Designing a nanobody against a MoaD/ThiS family protein

This site poses a problem of mixed chemistry. On a MoaD/ThiS family protein from Nitrososphaerota, acidic and basic side chains crowd together across helix, strand and loop, with hydrophobic residues among them. A nanobody must complement that patchwork in both shape and charge.

Target sequence: MRNMHLTEGDYRKVVVRILGPLREVEERGVMEISVESDMSLLDVLKRLPERLRERVLVNGDIAPDILVLVNNAELSCFESPKNIRVGVEDIREIVLIPVIHGG

Starting nanobody: QVQLVESGGGSVQAGGSLRLSCAASGYTDSIFAMAWFRQAPGKGDERVAVIFTSSGSTNYADSVKGRFTISQDNAKNTVYLQMNSLKPEDTALYYCASESYGNYSGDYSNWGQGTQVTVSS

This is the structural model for those sequences.
């Protein structure tokens, strides 16, 4: 479908930065994901390539050993982190950092 | 691989309603999003609605906001387009498409053949 168009005003790209051991499953370190304003943060992460996605998401949720920054802010800075919307928060950059959990 | 089959098209008078169905089969667990597109005679293709099947988030073309509703059933293998207050401009071939997980470009990988909707004045 060569003449396909998304809804006007909703299309954008989000930069995803991948740090530390996550680069073993995604060597690029940086990628762009096409997004729409009504997509949630979890929807965006579901567009990651399979190996990276399966490391970052467990059962459809962010793995407990992955720190996520949205526009350089930790998820804890948001009232409803799982329901963060691309358009509402003007998401432009996501950073994924594997962390060591003190057990 | 996912196969998509549309149904529910037909002829109605302006102001009427139709409900389209898109039944998915095959590797349906791979489906991240489903969308309805339309192609009117002499015009390019337009995405009229999308649903991100896990989150339930939806988006609509401006031309159909308030009149069309995309939804999915509990089985998650069928997506619907409820079309209300139909106008002659809505006359088109309506077809569904699906996007699989891990498609960072957002491209649709599977397409149905379509169902015709004709709205007479």
């Amino acid at each position: 479908m060569r003449n396909m168009h998304l809804t006007e005003g909703d299309y954008r790209k989000v930069v995803v930065r991948i740090l530390g051991p996550l680069r073993e499953v995604e060597e690029r370190g940086v990628m762009e994901i096409s997004v729409e304003s009504d997509m949630s943060l979890l929807d965006v992460l579901k567009r990651l390539p399979e190996r990276l996605r399966e490391r970052v998401l467990v059962n459809g949720d962010i793995a407990p050993d992955i720190l996520v920054l949205v526009n350089n802010a930790e998820l804890s800075c948001f009232e409803s982190p799982k329901n963060i919307r691309v358009g509402v928060e003007d998401i432009r950059e996501i950073v994924l950092i594997p962390v060591i959990h003190g057990g | 691989q996912v196969q998509l089959v549309e149904s529910g098209g037909g002829s109605v008078q302006a102001g009427g309603s139709l409900r389209l169905s898109c039944a998915a089969s095959g590797y349906t667990d791979s489906i991240f999003a489903m969308a309805w597109f339309r192609q009117a005679p002499g015009k390019g293709d337009e995405r009229v609605a999308v649903i991100f099947t896990s989150s339930g988030s939806t988006n609509y073309a401006d031309s159909v906001k308030g009149r069309f509703t995309i939804s999915q059933d509990n089985a998650k293998n069928t997506v619907y387009l409820q079309m209300n207050s139909l106008k002659p401009e809505d006359t088109a071939l309506y077809y569904c498409a699906s996007e699989s997980y891990g498609n960072y470009s957002g491209d649709y990988s599977n397409w149905g053949q379509g169902t015709q909707v004709t709205v007479s004045s």

Every structure and outcome here is a computer model's prediction, and none is a laboratory measurement. Residues are numbered sequentially along each chain, without an antibody numbering scheme. Mutations are always in the binder, whose binding loops are CDR1, CDR2 and CDR3. Each variant is made from, and compared with, the working design, meaning the best one so far.

Variant 1. Problem: True or false: changing serine 55 to arginine in CDR2 boosts predicted affinity. Solution: False; predicted affinity goes down. Ser55 hydrogen-bonds to target Asp43, and although arginine could in principle pair with that acid, the variant has no reliable binding pose. The long side chain may not fit here. Ser55 stays.

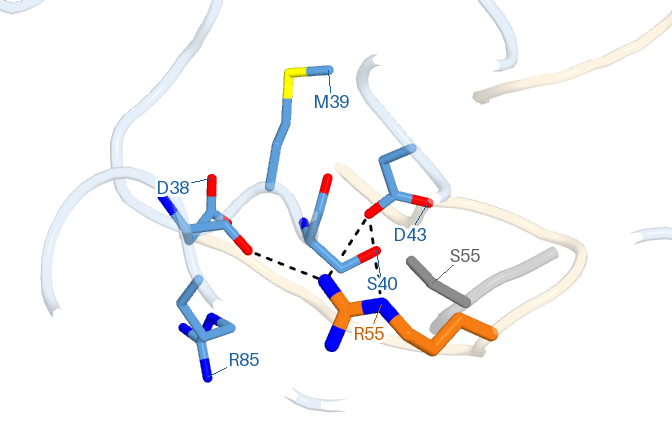
Serine 55 to arginine near target Ser40, Asp43 and Arg85, with the old side chain gray, the new one orange and target residues blue. Throughout, dashed lines are the polar contacts of just the one model drawn; only those that persist from model to model count as bonds in the text.

Variant 2. Problem: With phenylalanine 32 changed to isoleucine in CDR1, would the binder lose grip? Solution: No, its modelled grip tightens. Phe32 lies against target Met39, Asp43, Lys46 and Arg47, whereas isoleucine reaches only Lys46. Binder Ser105 also loses its hydrogen bond to target Ser34, and binder Trp111 leaves target Met1. These losses do not explain the gain, though the ring may be an awkward fit. Ile32 joins the working design.

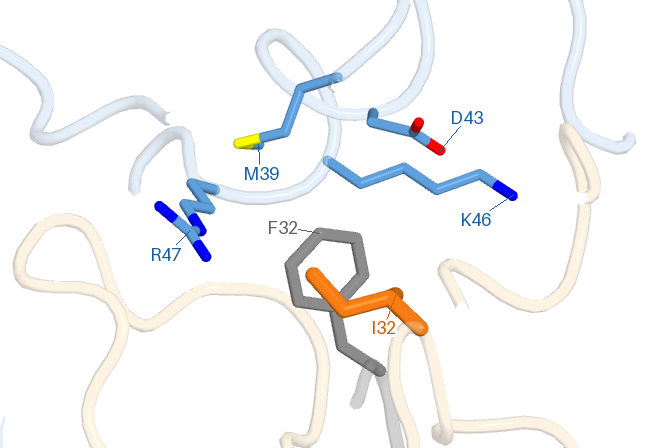
Phenylalanine 32 to isoleucine beside target Met39, Asp43, Lys46 and Arg47.

Variant 3. Problem: What would you expect from serine 55 to histidine together with tyrosine 104 to proline in CDR3? Solution: Much stronger predicted binding. His55 hydrogen-bonds to target Asn83 instead of Asp43. Pro104 keeps the backbone bond to target Ser34 and rests on target Pro49, while the backbone bond to target Arg47 passes to binder Asn103. Elsewhere, binder Asn59 and Phe52 gain target Asp38 and Glu36 respectively, while binder Ser54 and Arg47 release target Lys46 and Leu6. This variant cannot divide the credit between the mutations, and both are carried forward.

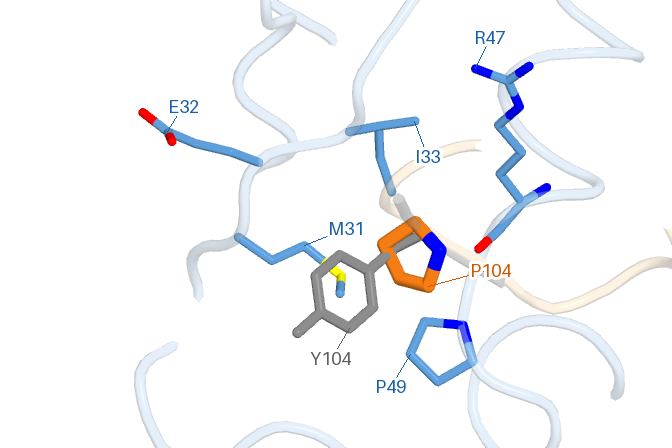
Tyrosine 104 to proline near target Ile33, Arg47 and Pro49.

Variant 4. Problem: True or false: glycine 102 to tyrosine in CDR3 raises predicted affinity. Solution: False; it is predicted to fall sharply. Gly102 bonds backbone to backbone with target Lys46, and with tyrosine no dependable pose emerges. Such a close approach probably needs glycine's small size or flexibility, so Gly102 stays.

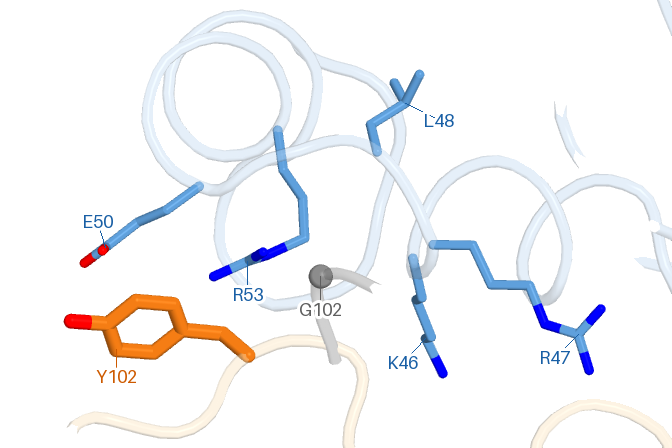
Glycine 102 to tyrosine, laid onto the earlier design's pose, near target Lys46, Arg47 and Arg53.

Variant 5. Problem: Would serine 109 to lysine in CDR3 loosen the binder's hold? Solution: No, the predicted hold is about the same. Neither residue makes lasting contact with the target, so the added charge appears to have no partner. The mutation is not kept.

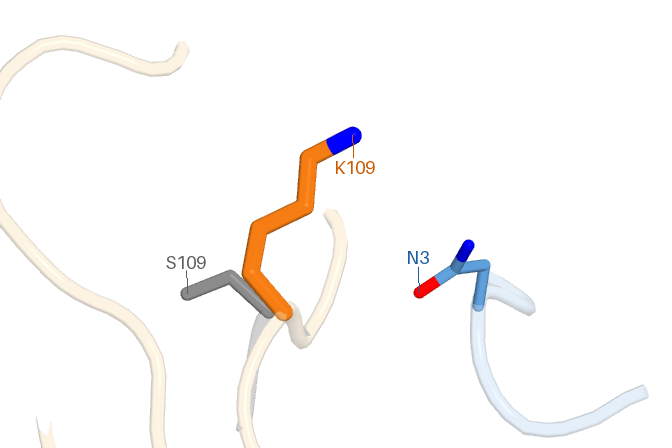
Serine 109 to lysine, shown with target Asn3.

Variant 6. Problem: What, if anything, should histidine 55 to aspartate do to binding? Solution: It is predicted to weaken it greatly. His55 hydrogen-bonds to target Asn83, but the aspartate variant cannot be placed with confidence. Repulsion from nearby target Asp38 and Asp43 is plausible, although arginine's result shows that reversing the charge is no remedy. His55 stays.

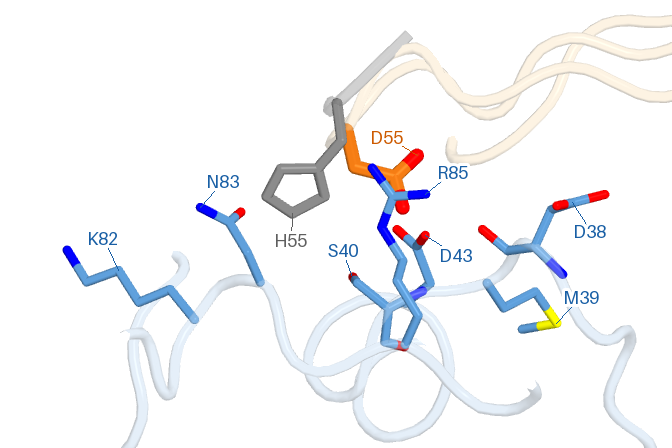
Histidine 55 to aspartate, laid onto the earlier design's pose, near target Asp38, Asp43 and Asn83.

Variant 7. Problem: True or false: tyrosine 101 to phenylalanine in CDR3 improves predicted affinity. Solution: False; predicted affinity stays about level. Either ring lies against target Lys46 and Arg53, suggesting that the hydroxyl contributes little. An added contact between binder Phe52 and target Asp38 brings no clear benefit. Tyr101 stays.

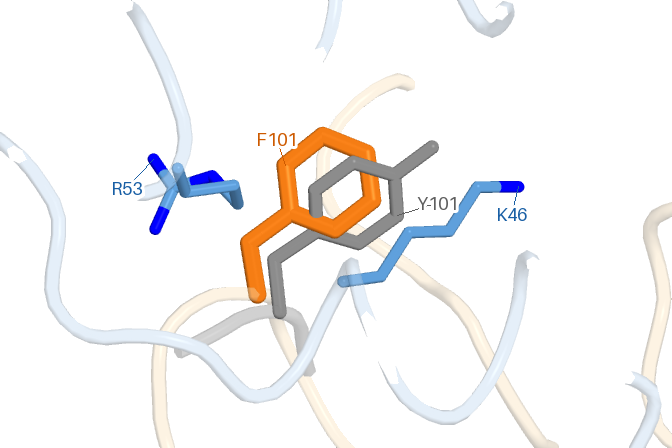
Tyrosine 101 to phenylalanine beside target Lys46 and Arg53.

Variant 8. Problem: If asparagine 103 to glutamine and proline 104 to histidine were made together, would the grip slip? Solution: Yes, the computed grip is far looser, with no trustworthy pose. Asn103 and Pro104 make backbone bonds to target Arg47 and Ser34 respectively, and the proline sits against target Pro49. The pair may disturb the CDR3 shape behind those contacts, but neither mutation can be blamed alone. Both are dropped.

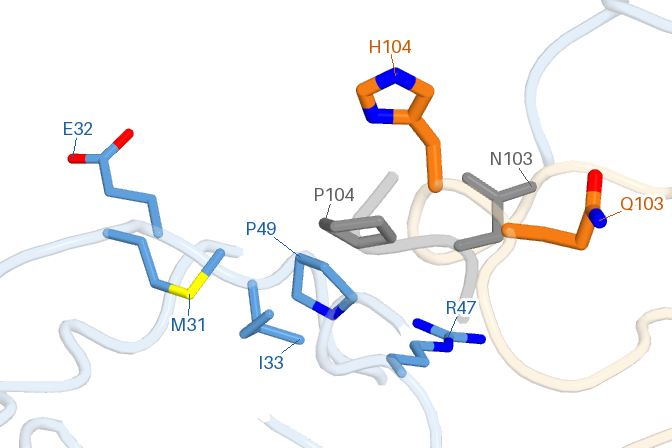
Asparagine 103 to glutamine and proline 104 to histidine, laid onto the earlier design's pose, near target Ile33, Arg47 and Pro49.

Variant 9. Problem: How would you expect isoleucine 32 to leucine to affect binding? Solution: The prediction is stronger binding. In the working design, Ile32 touches target Asp43 and Lys46; leucine also reaches target Arg47, though binder Phe52 loses target Glu36. Leucine branches farther from the backbone, which probably helps it settle on the hydrocarbon portions of these charged helix residues. Leu32 is carried forward.

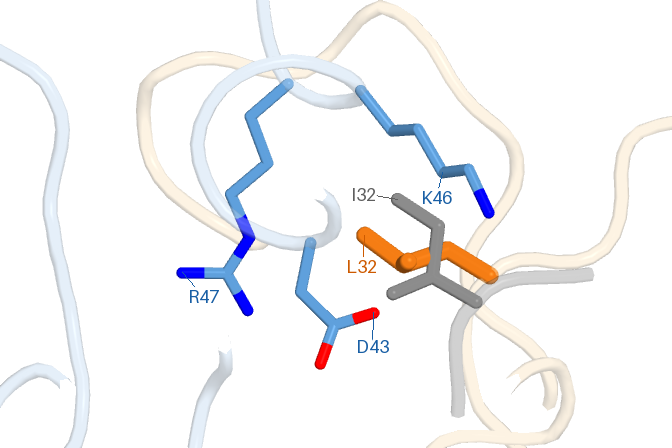
Isoleucine 32 to leucine beside target Asp43, Lys46 and Arg47.

Variant 10. Problem: True or false: leucine 32 to valine increases predicted affinity. Solution: False; predicted affinity drops. Valine keeps target Lys46 but loses Asp43 and Arg47, apparently being too short to span them. Binder Phe52 regains target Glu36, while binder Trp111 leaves target Met4. Leu32 stays.

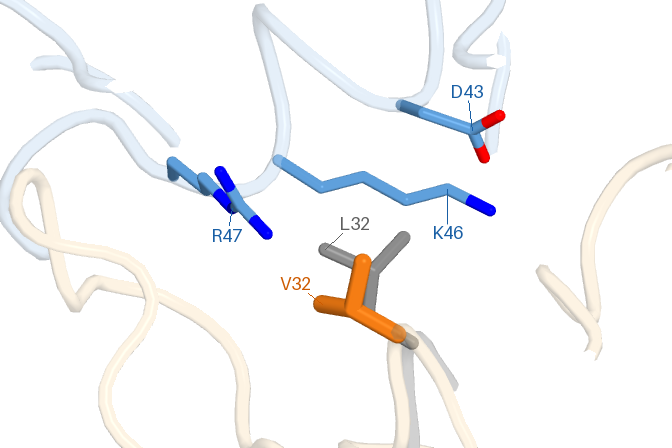
Leucine 32 to valine beside target Asp43, Lys46 and Arg47.

Variant 11. Problem: Would changing leucine 32 to phenylalanine cost the binder grip? Solution: Yes, the modelled grip loosens greatly. The ring meets target Asp43, Lys46 and Arg47 just as leucine does. Binder Ser57 loses its hydrogen bond to the target Asp38 backbone, while binder Ser105 regains target Ser34. This exchange hardly explains so large a drop, but the bulkier ring may shift the neighboring loops. Leu32 stays.

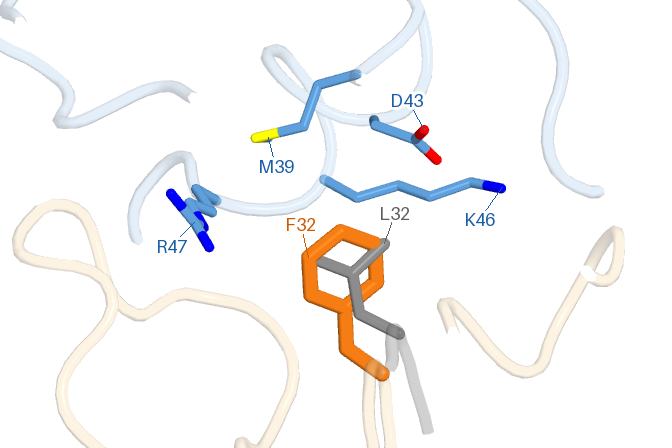
Leucine 32 to phenylalanine beside target Met39, Asp43, Lys46 and Arg47.

Variant 12. Problem: What effect, if any, would aspartate 107 to glutamate in CDR3 have? Solution: Essentially none on predicted binding. Asp107 has no persistent target contact, and the longer glutamate only grazes target Met4 and His5, seemingly too lightly to matter. Asp107 stays.

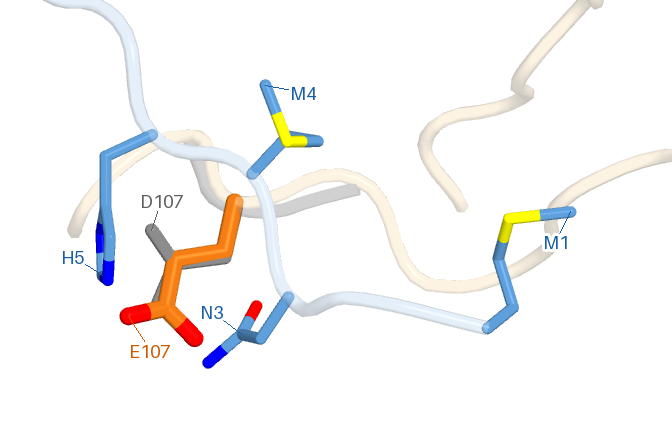
Aspartate 107 to glutamate near target Met4 and His5.

Variant 13. Problem: True or false: serine 57 to asparagine in CDR2, with glutamate 99 to aspartate in CDR3, boosts predicted affinity. Solution: False; the prediction is lower affinity. Position 57 still bonds to the target Asp38 backbone, and position 99 still forms a salt bridge with target Arg47. Binder Phe52 even gains target Glu36 and Asp38, and binder Ser105 gains target Ser34. The contacts neither explain the decline nor single out a mutation. Neither is kept.

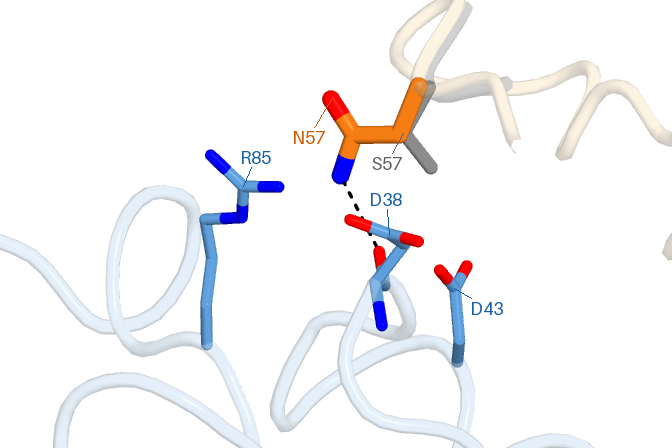
Serine 57 to asparagine near target Asp38, Asp43 and Arg85.

Variant 14. Problem: If proline 104 were changed to tyrosine, would the hold weaken? Solution: Yes, the predicted hold is weaker. Tyrosine keeps the backbone bond to target Ser34 and takes over the one to target Arg47 from binder Asn103, but the contact with target Pro49 disappears. This reversal shows that proline helps in its own right, probably through that packing and by stiffening the loop. Pro104 stays.

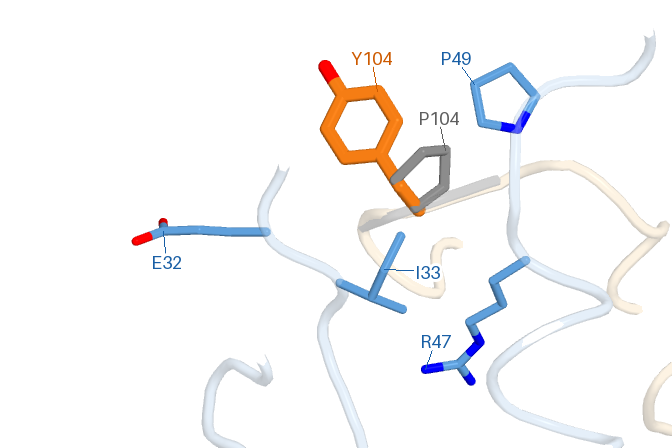
Proline 104 to tyrosine near target Ile33, Arg47 and Pro49.

Variant 15. Problem: What would you expect from threonine 58 to isoleucine in CDR2 plus tyrosine 101 to phenylalanine? Solution: Little change in computed binding. Either residue at 58 merely brushes target Asp38, and the ring at 101 still lies on target Lys46 and Arg53. Neither hydroxyl appears important, and the working design is unchanged.

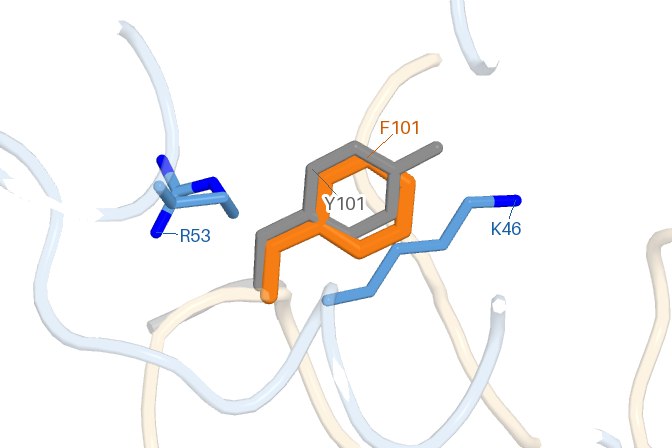
Tyrosine 101 to phenylalanine with target Lys46 and Arg53.

Variant 16. Problem: True or false: phenylalanine 52 to arginine in CDR2 raises predicted affinity. Solution: False; predicted affinity holds roughly steady. Phe52 rests on target Met39 and Asp43. Arginine keeps Met39 and forms salt bridges with target Glu36 and Asp38, but comes near the like charge of target Arg47. Binder His55 gains target Arg85, while binder Leu32 loses target Arg47 and binder Ser57 loses its bond to Asp38. Gains and losses seem to cancel, so Phe52 stays.

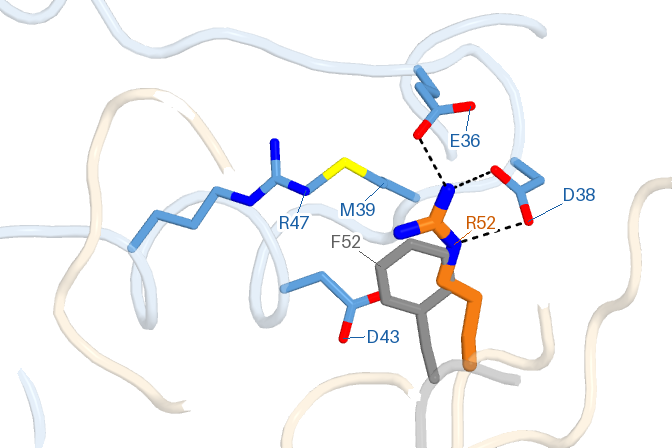
Phenylalanine 52 to arginine among target Glu36, Asp38, Met39, Asp43 and Arg47.

Variant 17. Problem: Would serine 54 to arginine in CDR2 make the binder lose grip? Solution: Yes, its predicted grip is much looser. Ser54 hydrogen-bonds to target Asp43 in the working design, and the arginine variant finds no convincing pose. Crowding, or repulsion from nearby target Lys46, may be responsible. Ser54 stays.

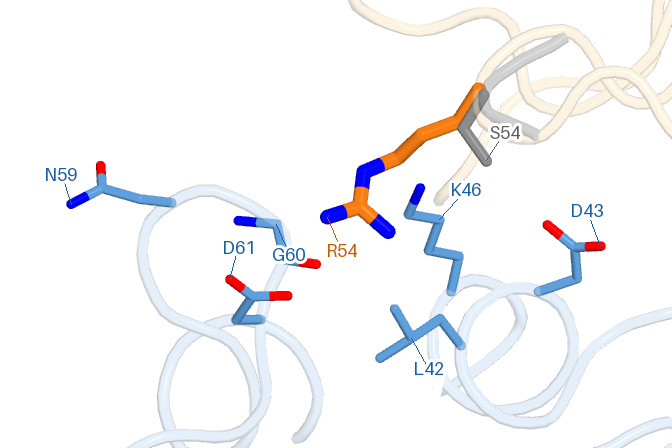
Serine 54 to arginine, laid onto the earlier design's pose, near target Leu42, Asp43 and Lys46.

Variant 18. Problem: What should aspartate 107 to valine do to binding strength? Solution: Next to nothing, by prediction. Aspartate makes no regular contact, and valine only skims target Met4. Together with the glutamate result, this suggests that charge here matters little. Asp107 stays.

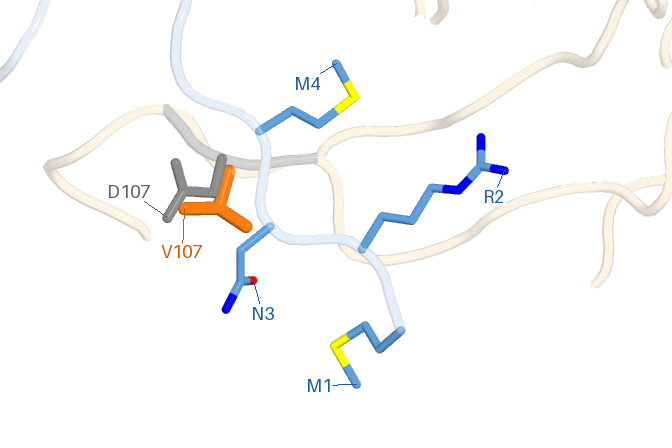
Aspartate 107 to valine near target Asn3 and Met4.

Variant 19. Problem: True or false: histidine 55 to aspartate with glycine 102 to aspartate improves predicted affinity. Solution: False; predicted affinity falls steeply, and no credible pose remains. In the working design, His55 only lightly touches target Ser40 and Asp43, while Gly102 bonds to the target Lys46 backbone. Aspartate 55 is already very damaging alone in variant 6, so the effect of aspartate 102 is unknown. Both are dropped.

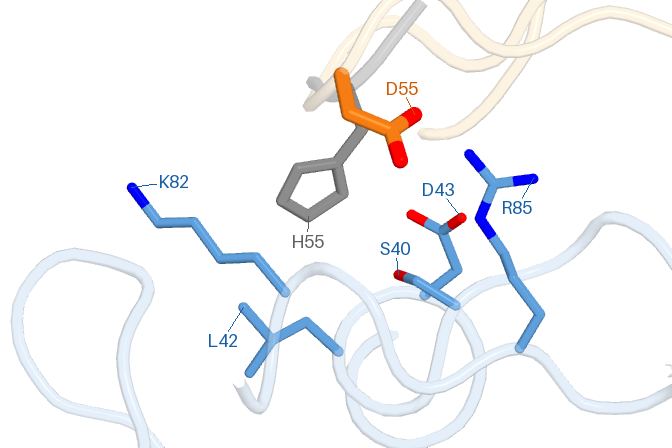
Histidine 55 to aspartate, laid onto the earlier design's pose, near target Ser40, Asp43 and Arg85.

The best design overall is variant 9, which carries phenylalanine 32 to leucine, serine 55 to histidine and tyrosine 104 to proline. It is predicted to bind far better than the starting nanobody, with a confidently modelled interface.

Final nanobody: QVQLVESGGGSVQAGGSLRLSCAASGYTDSILAMAWFRQAPGKGDERVAVIFTSHGSTNYADSVKGRFTISQDNAKNTVYLQMNSLKPEDTALYYCASESYGNPSGDYSNWGQGTQVTVSS

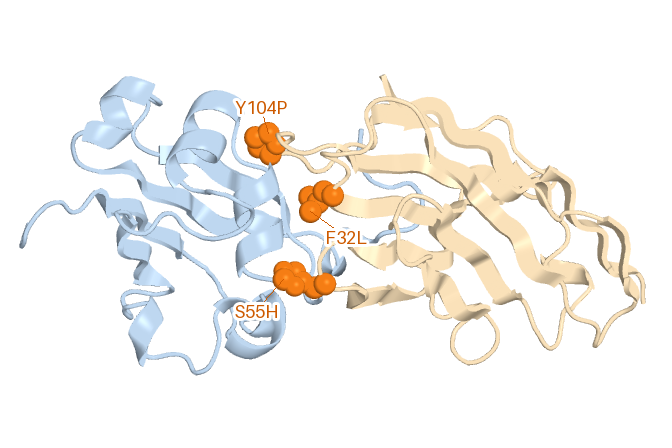
The whole final complex, with the target pale blue, the binder pale orange and the side chains that differ from the start as orange spheres.

What does this target want from a binder? Against its helix residues Asp43, Lys46 and Arg47, the predictions favor a medium-sized aliphatic side chain at binder position 32, with leucine ahead of isoleucine, valine and phenylalanine. In CDR3 they favor backbone bonding from Gly102, Asn103 and Pro104 to target Lys46, Arg47 and Ser34, with the proline resting on target Pro49. Either tyrosine or phenylalanine serves at 101, and binder Glu99 pairs with target Arg47.

In CDR2, the favored design has small hydrogen-bonding serines at 54 and 57 and histidine at 55, although histidine's own gain over serine is not isolated. Position 52 accepts phenylalanine or arginine. The framework contacts are untested by mutation: binder Phe37, Asp45 and Trp111 lie against target Met4, and binder Arg47 meets target Leu6 and Glu36.

The substitutions tried at 58, 107 and 109 offer little. The predictions argue against arginine at 54 or 55, aspartate at 55, tyrosine at 102 or 104, and the paired mutations tried at 57 and 99 and at 103 and 104. Overall, they favor a close fit and an intact CDR3 backbone pairing over added bulk or charge.